User: The surface for the binder to cover is a patch of strands and loops on a DUF6916 domain-containing protein from Skermanella. The binder is a nanobody, numbered sequentially.

Target: MTDASPDLLVTENFTPLIGQQFSIIHPEVPAEFTLRLTSTYDPSKGASHPKFRKPLTLLFRGPAEPLLLEGAYDIQTEGFGPVRLHIVPTQTPDREENGMGYHICIN

Starting nanobody: QVQLQESGGGLVQAGGSLRLSCAASGSNSFILEMDWDRQAPGKQRELVATIIVEDYTDYADSVKGRFTISRDNAKNTVYLQMNSLKPEDTAVYYCNAVAIDEDFDQSKYWGQGTQVTVSS

In silico complex, binder last:
């Protein structure tokens, strides 16, 4: 398993990947199950409060079903990964219409 | 889109406590961050406390150890517990949120504010 360098897990490396589908390398996850990176939130970019520590959040959409349970998964897309990250299902009121939401926080 | 309503402000003696609430309602937006800011008369608005997804929290140095931010996802509400209040904590307290909507736009929303007055 390859540890991701903290220097590689920064906003500038994820922003070009918005719109890409990430696959999950896990024996119980079908190969067809993908998560599309929909946006990033980096509060240090454009934030007016520079004294605060500010984690990067990645936001994904996956299929409405099945639910990917919270956990650590190896994920990859073209030119990126595999990298092991902790994925959390997000409260998604529009799940049936737009798919299930997930997020990853990178501290 | 997102509507924020603060409550819980009031007048309290120094050394006392208050709990502020900020209830979020409105669109089907995903809320990334909720903050409490405050503004005293004649001063610039300052960030007091922040809570971000996965319960990352941080505080201004002036309130660390006295104030605690928390949330109740079932009620879509964020709280600011303010203990050991001092006259310099007197200000209008604003909640604000950063949210992402279904079109992936990030927007910041502000409440109307709630007055906290700490008498000496």
């Amino acid at each position: 398993m390859t540890d991701a360098s903290p220097d590689l897990l920064v906003t500038e490396n994820f922003t070009p990947l918005i719109g890409q589908q990430f696959s999950i390398i896990h024996p119980e996850v079908p190969a067809e199950f993908t998560l599309r990176l929909t946006s990033t939130y980096d509060p240090s970019k454009g934030a007016s409060h520079p004294k605060f520590r500010k984690p990067l959040t990645l936001l994904f959409r996956g299929p409405a079903e099945p639910l990917l349970l919270e956990g650590a998964y190896d994920i990859q897309t073209e030119g990126f990964g595999p990298v092991r990250l902790h994925i959390v299902p997000t409260q998604t009121p529009d799940r049936e219409e737009n798919g299930m939401g997930y997020h990853i926080c990178i501290n | 889109q997102v509507q924020l309503q603060e409550s819980g402000g009031g007048l309290v003696q120094a050394g006392g406590s208050l709990r502020l609430s900020c209830a979020a309602s409105g669109s089907n937006s995903f809320i990334l961050e909720m903050d409490w800011d405050r503004q005293a008369p004649g001063k610039q608005r300052e960030l007091v406390a922040t809570i971000i997804v996965e319960d990352y929290t941080d505080y201004a140095d002036s309130v660390k150890g006295r104030f605690t931010i928390s949330r109740d996802n079932a009620k879509n509400t964020v709280y600011l517990q303010m203990n050991s209040l001092k006259p310099e904590d007197t200000a209008v307290y604003y909640c604000n949120a950063v949210a992402i909507d279904e079109d992936f736009d990030q927007s910041k929303y502000w409440g109307q504010g709630t007055q906290v007055t700490v008498s000496s």

How should I read the outcomes?

Advisor: Every structure and binding outcome here is a prediction, with no experiment behind it. Each design is compared with the parent sequence, the best so far. The starting nanobody has no reliable modelled placement, so its contacts are unknown.

User: Is predicted binding lost with L32S in CDR1 and Q106L in CDR3?

Advisor: Yes, it declines. The placement stays uncertain, so contacts cannot say why.

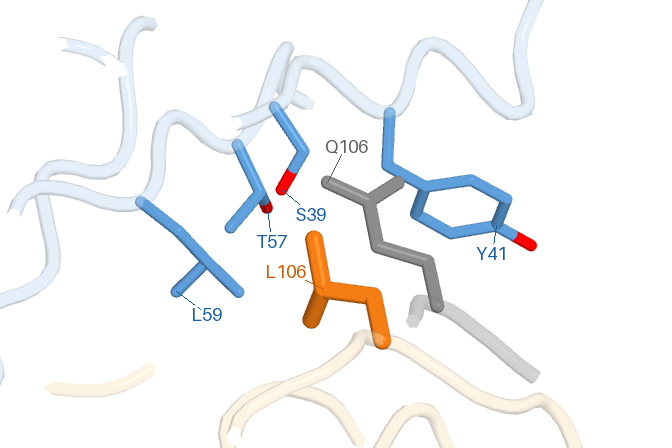
Q106L near target Tyr41 and Leu59, with the old binder overlaid on the new pose; old side chains are gray, new ones orange and target residues blue. The close-ups each come from a single predicted structure, whose polar contacts are dashed; a bond that most other predictions lack is treated as absent in the text.

User: Is the I52V variant, in CDR2, expected to bind worse?

Advisor: No, about equally. Removing one carbon leaves the nanobody still unsettled.

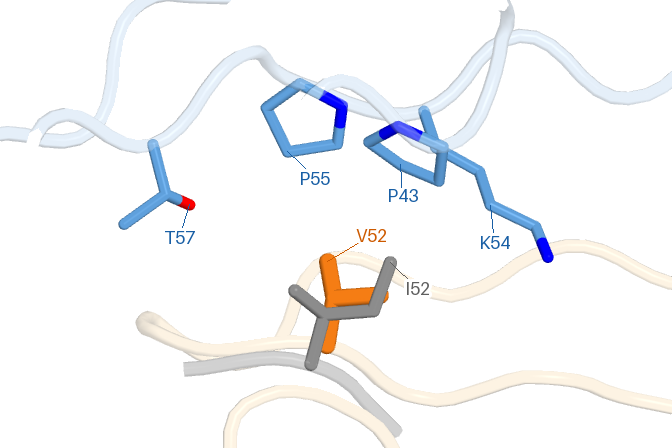
I52V with target Pro43, Pro55 and Thr57.

User: Could F30W, D58Y, Y59F and E102G, spanning all three CDRs, weaken the modelled interaction?

Advisor: Unlikely; it should stay similar, again without a dependable pose.

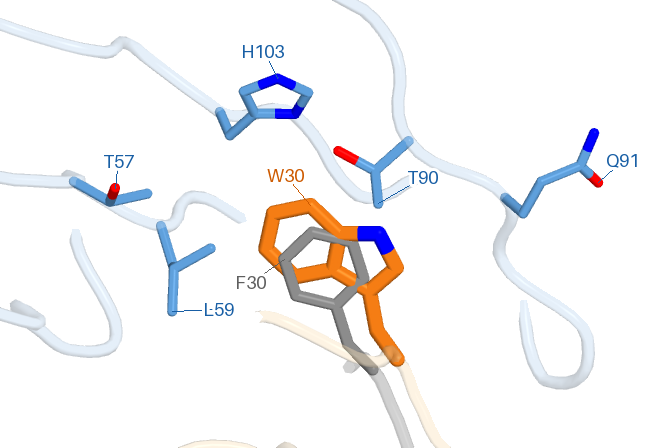
F30W with target Leu59, Thr90 and His103.

User: Which direction does predicted binding move with I52S?

Advisor: Upward. A credible pose appears, with binder Ser52 against target Pro55. Since valine does not help, the site may need something smaller or more polar than a branched hydrocarbon. This becomes the parent sequence.

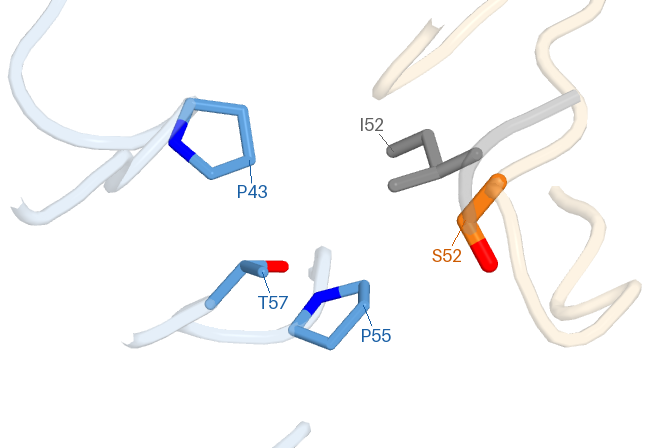
I52S with target Pro43, Pro55 and Thr57.

User: Binder Asp58 now rests on target Phe52, while binder Asn96 makes no lasting contact. Is predicted binding lost with D58S and N96D?

Advisor: Yes, it declines, and the pose becomes unreliable. Losing the contact or adding a charge at the base of CDR3 could each be responsible.

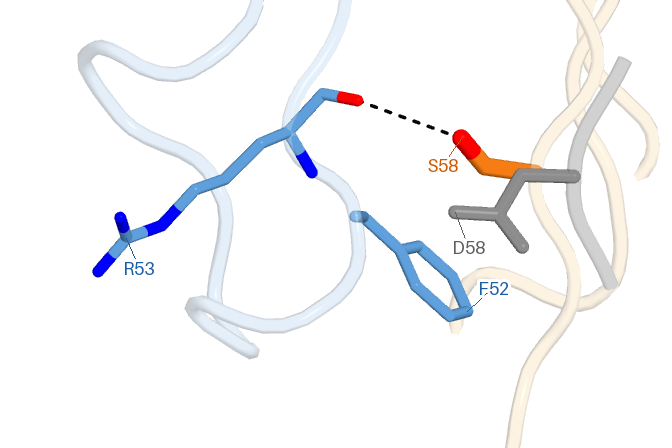
D58S with target Phe52 and Arg53.

User: Binder Phe30 lies against target Leu59, Thr90 and His103. Is the F30H variant expected to bind worse?

Advisor: Yes, worse, with no trustworthy placement. Histidine's smaller, more polar ring probably covers this partly hydrophobic patch less well.

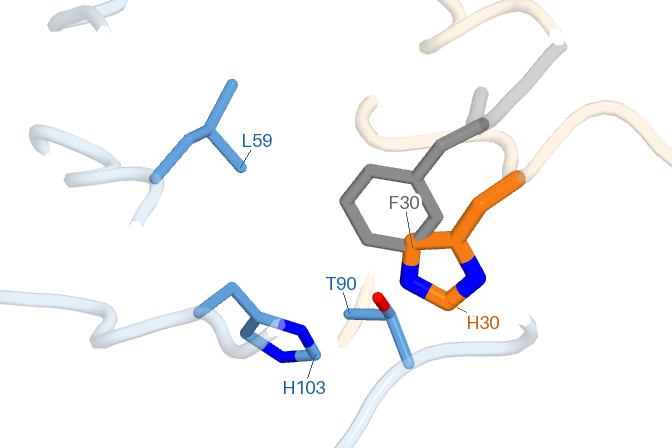
F30H with target Leu59, Thr90 and His103.

User: Binder Tyr59 only grazes target Phe52. Could Y59F weaken the modelled interaction?

Advisor: Unlikely; it should stay similar. Phenylalanine makes the same faint contact, so the hydroxyl seems dispensable. The parent sequence stands.

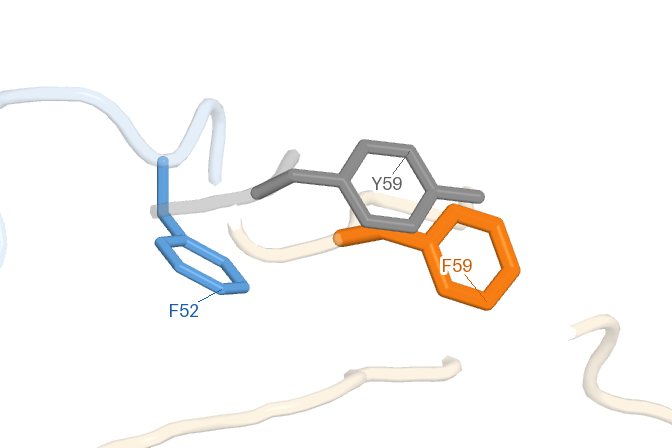
Y59F with target Phe52.

User: Binder Gln106 hydrogen-bonds to the backbone of target Thr40 and leans on target Tyr41. Which direction does predicted binding move with Q106V?

Advisor: Upward, so it is kept. Valine gives up the hydrogen bond but meets target Tyr41 and Leu59, a surface that plausibly prefers hydrophobic partners. The pose shifts, bringing binder Phe104 onto target Leu59, Thr90 and Gly101, while CDR1 loses some packing.

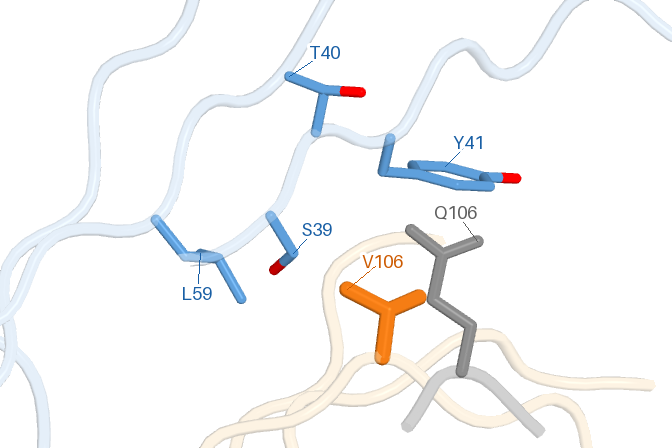
Q106V with target Thr40, Tyr41 and Leu59.

User: Binder Ser27 has no stable contact, and binder Glu102 brushes target Pro93 and Asp94. Is predicted binding lost with S27T and E102Y?

Advisor: Yes, it declines. Binder Tyr102 and Asn28 both settle on target Pro93, and binder Thr27 stays free, so the contacts do not explain the drop.

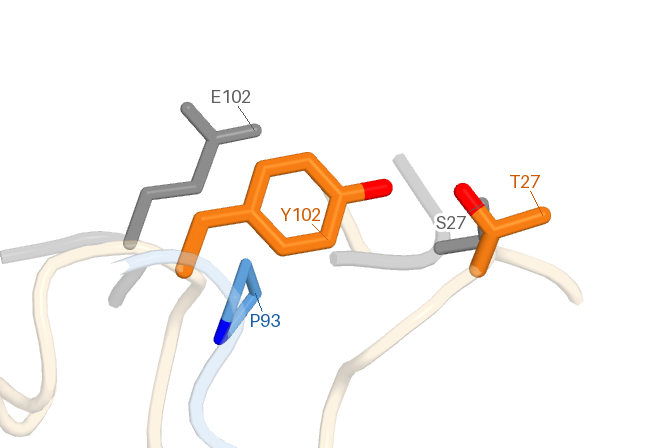
E102Y and S27T with target Pro93.

User: Binder Phe30 now covers target Thr90 and His103, and binder Asp103 makes a backbone hydrogen bond to target Arg61. Is a variant with F30S and D103S expected to bind worse?

Advisor: Yes, worse. The nanobody adopts a different pose, with its Ser30 hydrogen-bonded to target Tyr41 and its Ser103 detached. Both former anchors are gone, and either may matter.

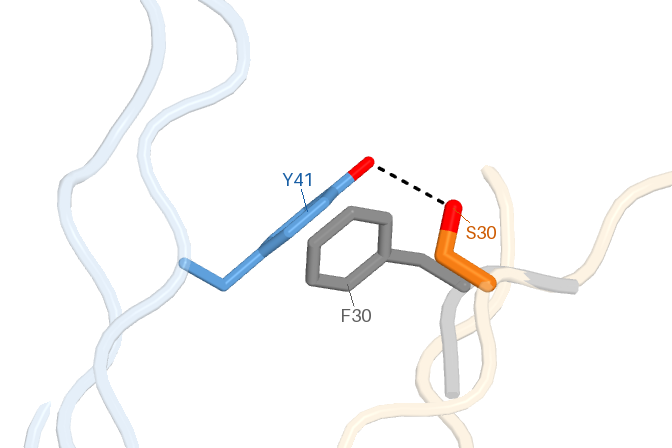
F30S with target Tyr41, the old binder overlaid on the new pose.

User: In CDR3, Ile100 touches target Leu59, and Val106 touches target Tyr41 and Leu59. Could I100V and V106I weaken the modelled interaction?

Advisor: Unlikely; they should strengthen it, and both are kept. Binder Val100 holds its contact, binder Ile106 additionally reaches target Ser39, and binder Leu32 regains target Tyr41. Redistributing the bulk may improve the fit, although binder Tyr56 lets go of target Arg53 and binder Asp103 approaches the like charge of target Asp94.

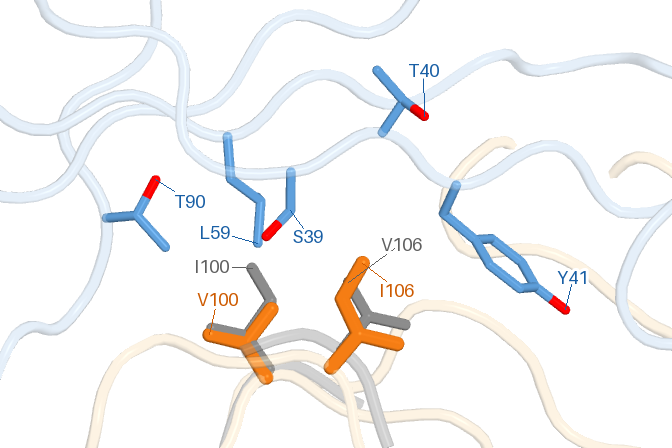
V106I and I100V with target Ser39, Tyr41 and Leu59.

User: Binder Tyr56, in CDR2, sits against target Phe52 and Pro55. Which direction does predicted binding move with Y56L?

Advisor: Downward. Leucine only skims target Pro55 and Asn107, and binder Asn28 leaves target Gln91. In this pose, tyrosine apparently bridges the target's two rings better.

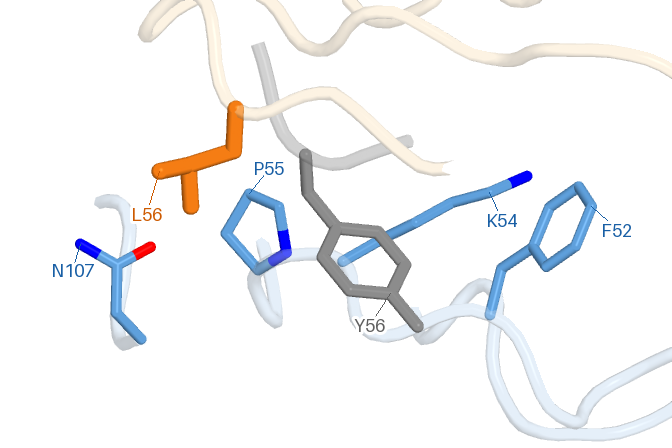
Y56L with target Phe52, Pro55 and Asn107.

User: Is predicted binding lost with F30V, where the ring covers target Thr90 and His103?

Advisor: Yes, it declines. Valine hardly reaches either, and binder Asn28 again leaves target Gln91. Together with the histidine and serine results, this suggests the position needs a large hydrophobic side chain.

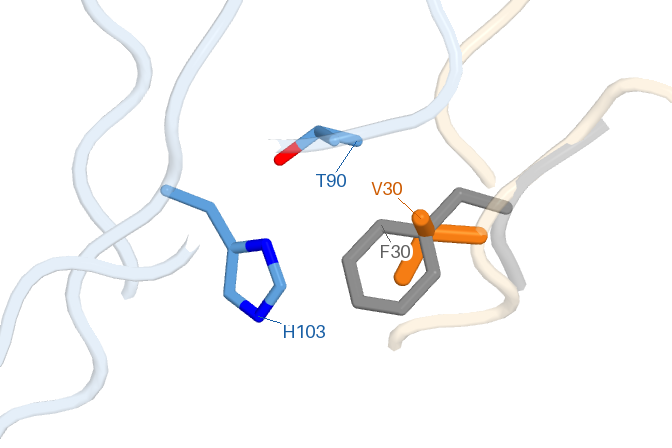
F30V with target Thr90 and His103.

User: Binder Tyr56 contacts target Phe52 and Pro55, while binder Asp58 lightly touches target Lys51 and Phe52. Is a variant with Y56F and D58T expected to bind worse?

Advisor: Yes, much worse. Binder Phe56 keeps only target Pro55, and binder Thr58 has no lasting partner. Binder Asn28, Leu47 and Ser52 lose packing too. CDR2 seems to loosen its hold, though neither change can be singled out.

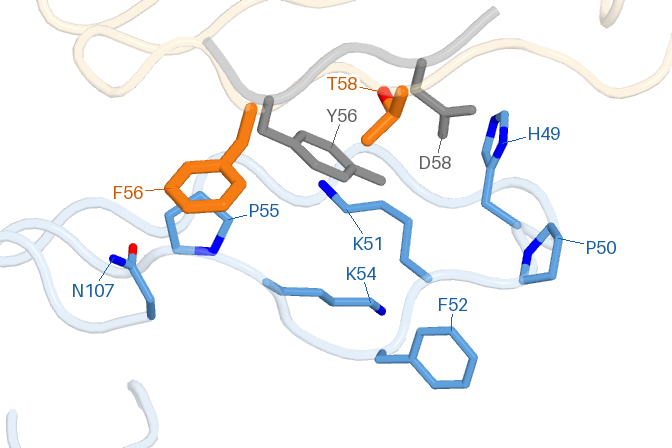
Y56F and D58T with target Lys51, Phe52 and Pro55.

User: Binder Glu54 lies on target Pro55 and Cys105, and binder Tyr56 on target Phe52 and Pro55. Binder Glu102 brushes target Pro93 and Asp94, while binder Phe104 fills a patch including target Leu59, Arg61 and Thr90. Could E54N, Y56L, E102Y and F104D weaken the modelled interaction?

Advisor: Unlikely; they should strengthen it, and all enter the parent sequence. The pose shifts. Binder Asp104 forms a salt bridge with target Arg61, packs against target Thr38 and makes a backbone hydrogen bond to target Ser39. Binder Tyr102 lies on target Asp94 and replaces binder Asp103 in backbone bonding to target Arg61. Binder Asn54 adds a hydrogen bond to target Asn107, and binder Leu56 meets target Lys54 and Asn107.

The new polar pairings may explain the gain, but no change is isolated. Y56L and E102Y both appear in earlier losing designs, so their value probably depends on context.

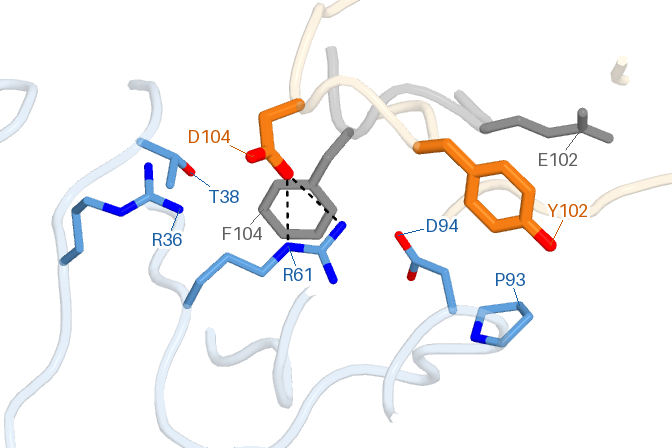
F104D and E102Y with target Thr38, Arg61 and Asp94, the old binder overlaid on the new pose.

User: Binder Asp55 has no consistent target contact. Which direction does predicted binding move with D55G?

Advisor: Nowhere; it stays flat, and the change is not kept. Glycine also touches nothing. Nearby contacts rearrange, with binder Asp58 bonding to the backbone of target Arg53 and binder Leu56 leaving target Asn107, apparently without net benefit.

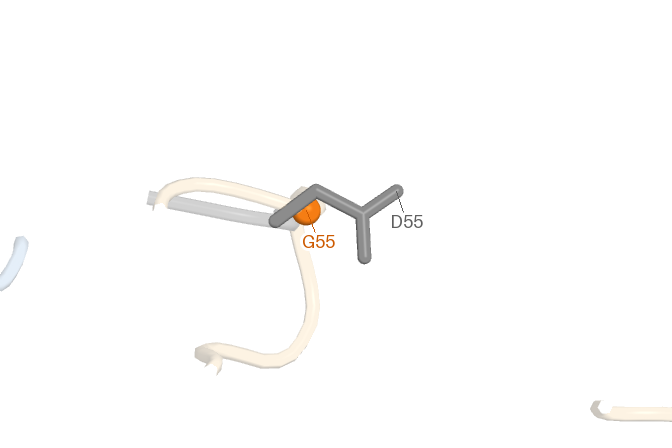
D55G, with no target residue close enough to be drawn.

User: Binder Asp104 pairs with target Arg61 and contacts target Thr38 and Ser39. Is predicted binding lost with D104E?

Advisor: No, it's preserved. The longer glutamate pairs with target Arg36 instead and keeps the other two contacts, while binder Glu33 and Asp35 gain salt bridges to target Lys54. Either acid seems able to find an arginine, and the parent sequence retains aspartate.

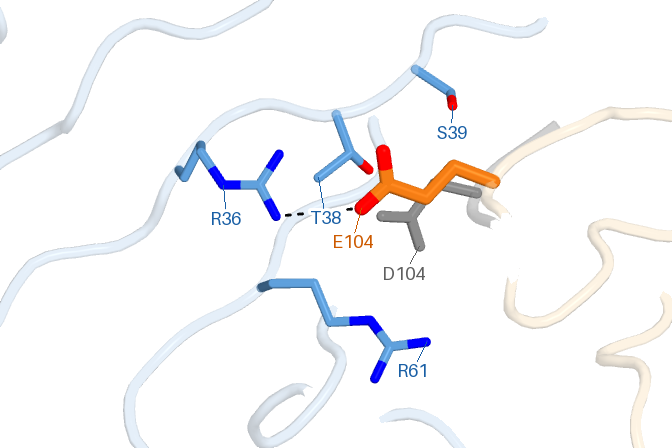
D104E with target Arg36, Thr38, Ser39 and Arg61.

User: Which design is best overall?

Advisor: The one carrying I52S, E54N, Y56L, I100V, E102Y, F104D and Q106I. It has a confidently modelled interface and is predicted to bind far better than the start.

Final nanobody: QVQLQESGGGLVQAGGSLRLSCAASGSNSFILEMDWDRQAPGKQRELVATISVNDLTDYADSVKGRFTISRDNAKNTVYLQMNSLKPEDTAVYYCNAVAVDYDDDISKYWGQGTQVTVSS

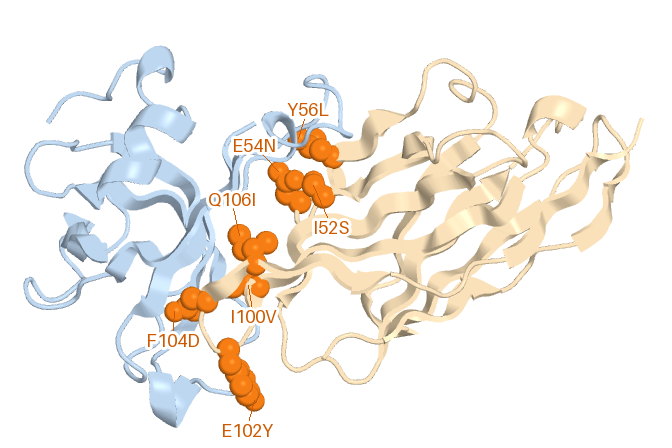
The whole final complex, with the target pale blue, the binder pale orange and side chains that differ from the start as orange spheres.

User: What does this target want from a binder?

Advisor: The predictions favor hydrophobic cover for target Tyr41 and Leu59, supplied by binder Leu32, Val98, Val100 and Ile106, with binder Phe30 over target Thr90 and His103. Around that core, they favor an acid at binder position 104 facing target Arg61 or Arg36. Binder Glu33, never varied, also links target Tyr41 and Arg53.

In CDR2, they favor a small serine at binder position 52 beside target Pro55, and keeping binder Asp58 near target Phe52. Binder Asn54, Leu56 and Tyr102 are supported only as a set with Asp104, while binder positions 55 and 59 look tolerant.

They argue against smaller or more polar replacements for binder Phe30, bulky branched residues at binder position 52, and pairing Y56F with D58T.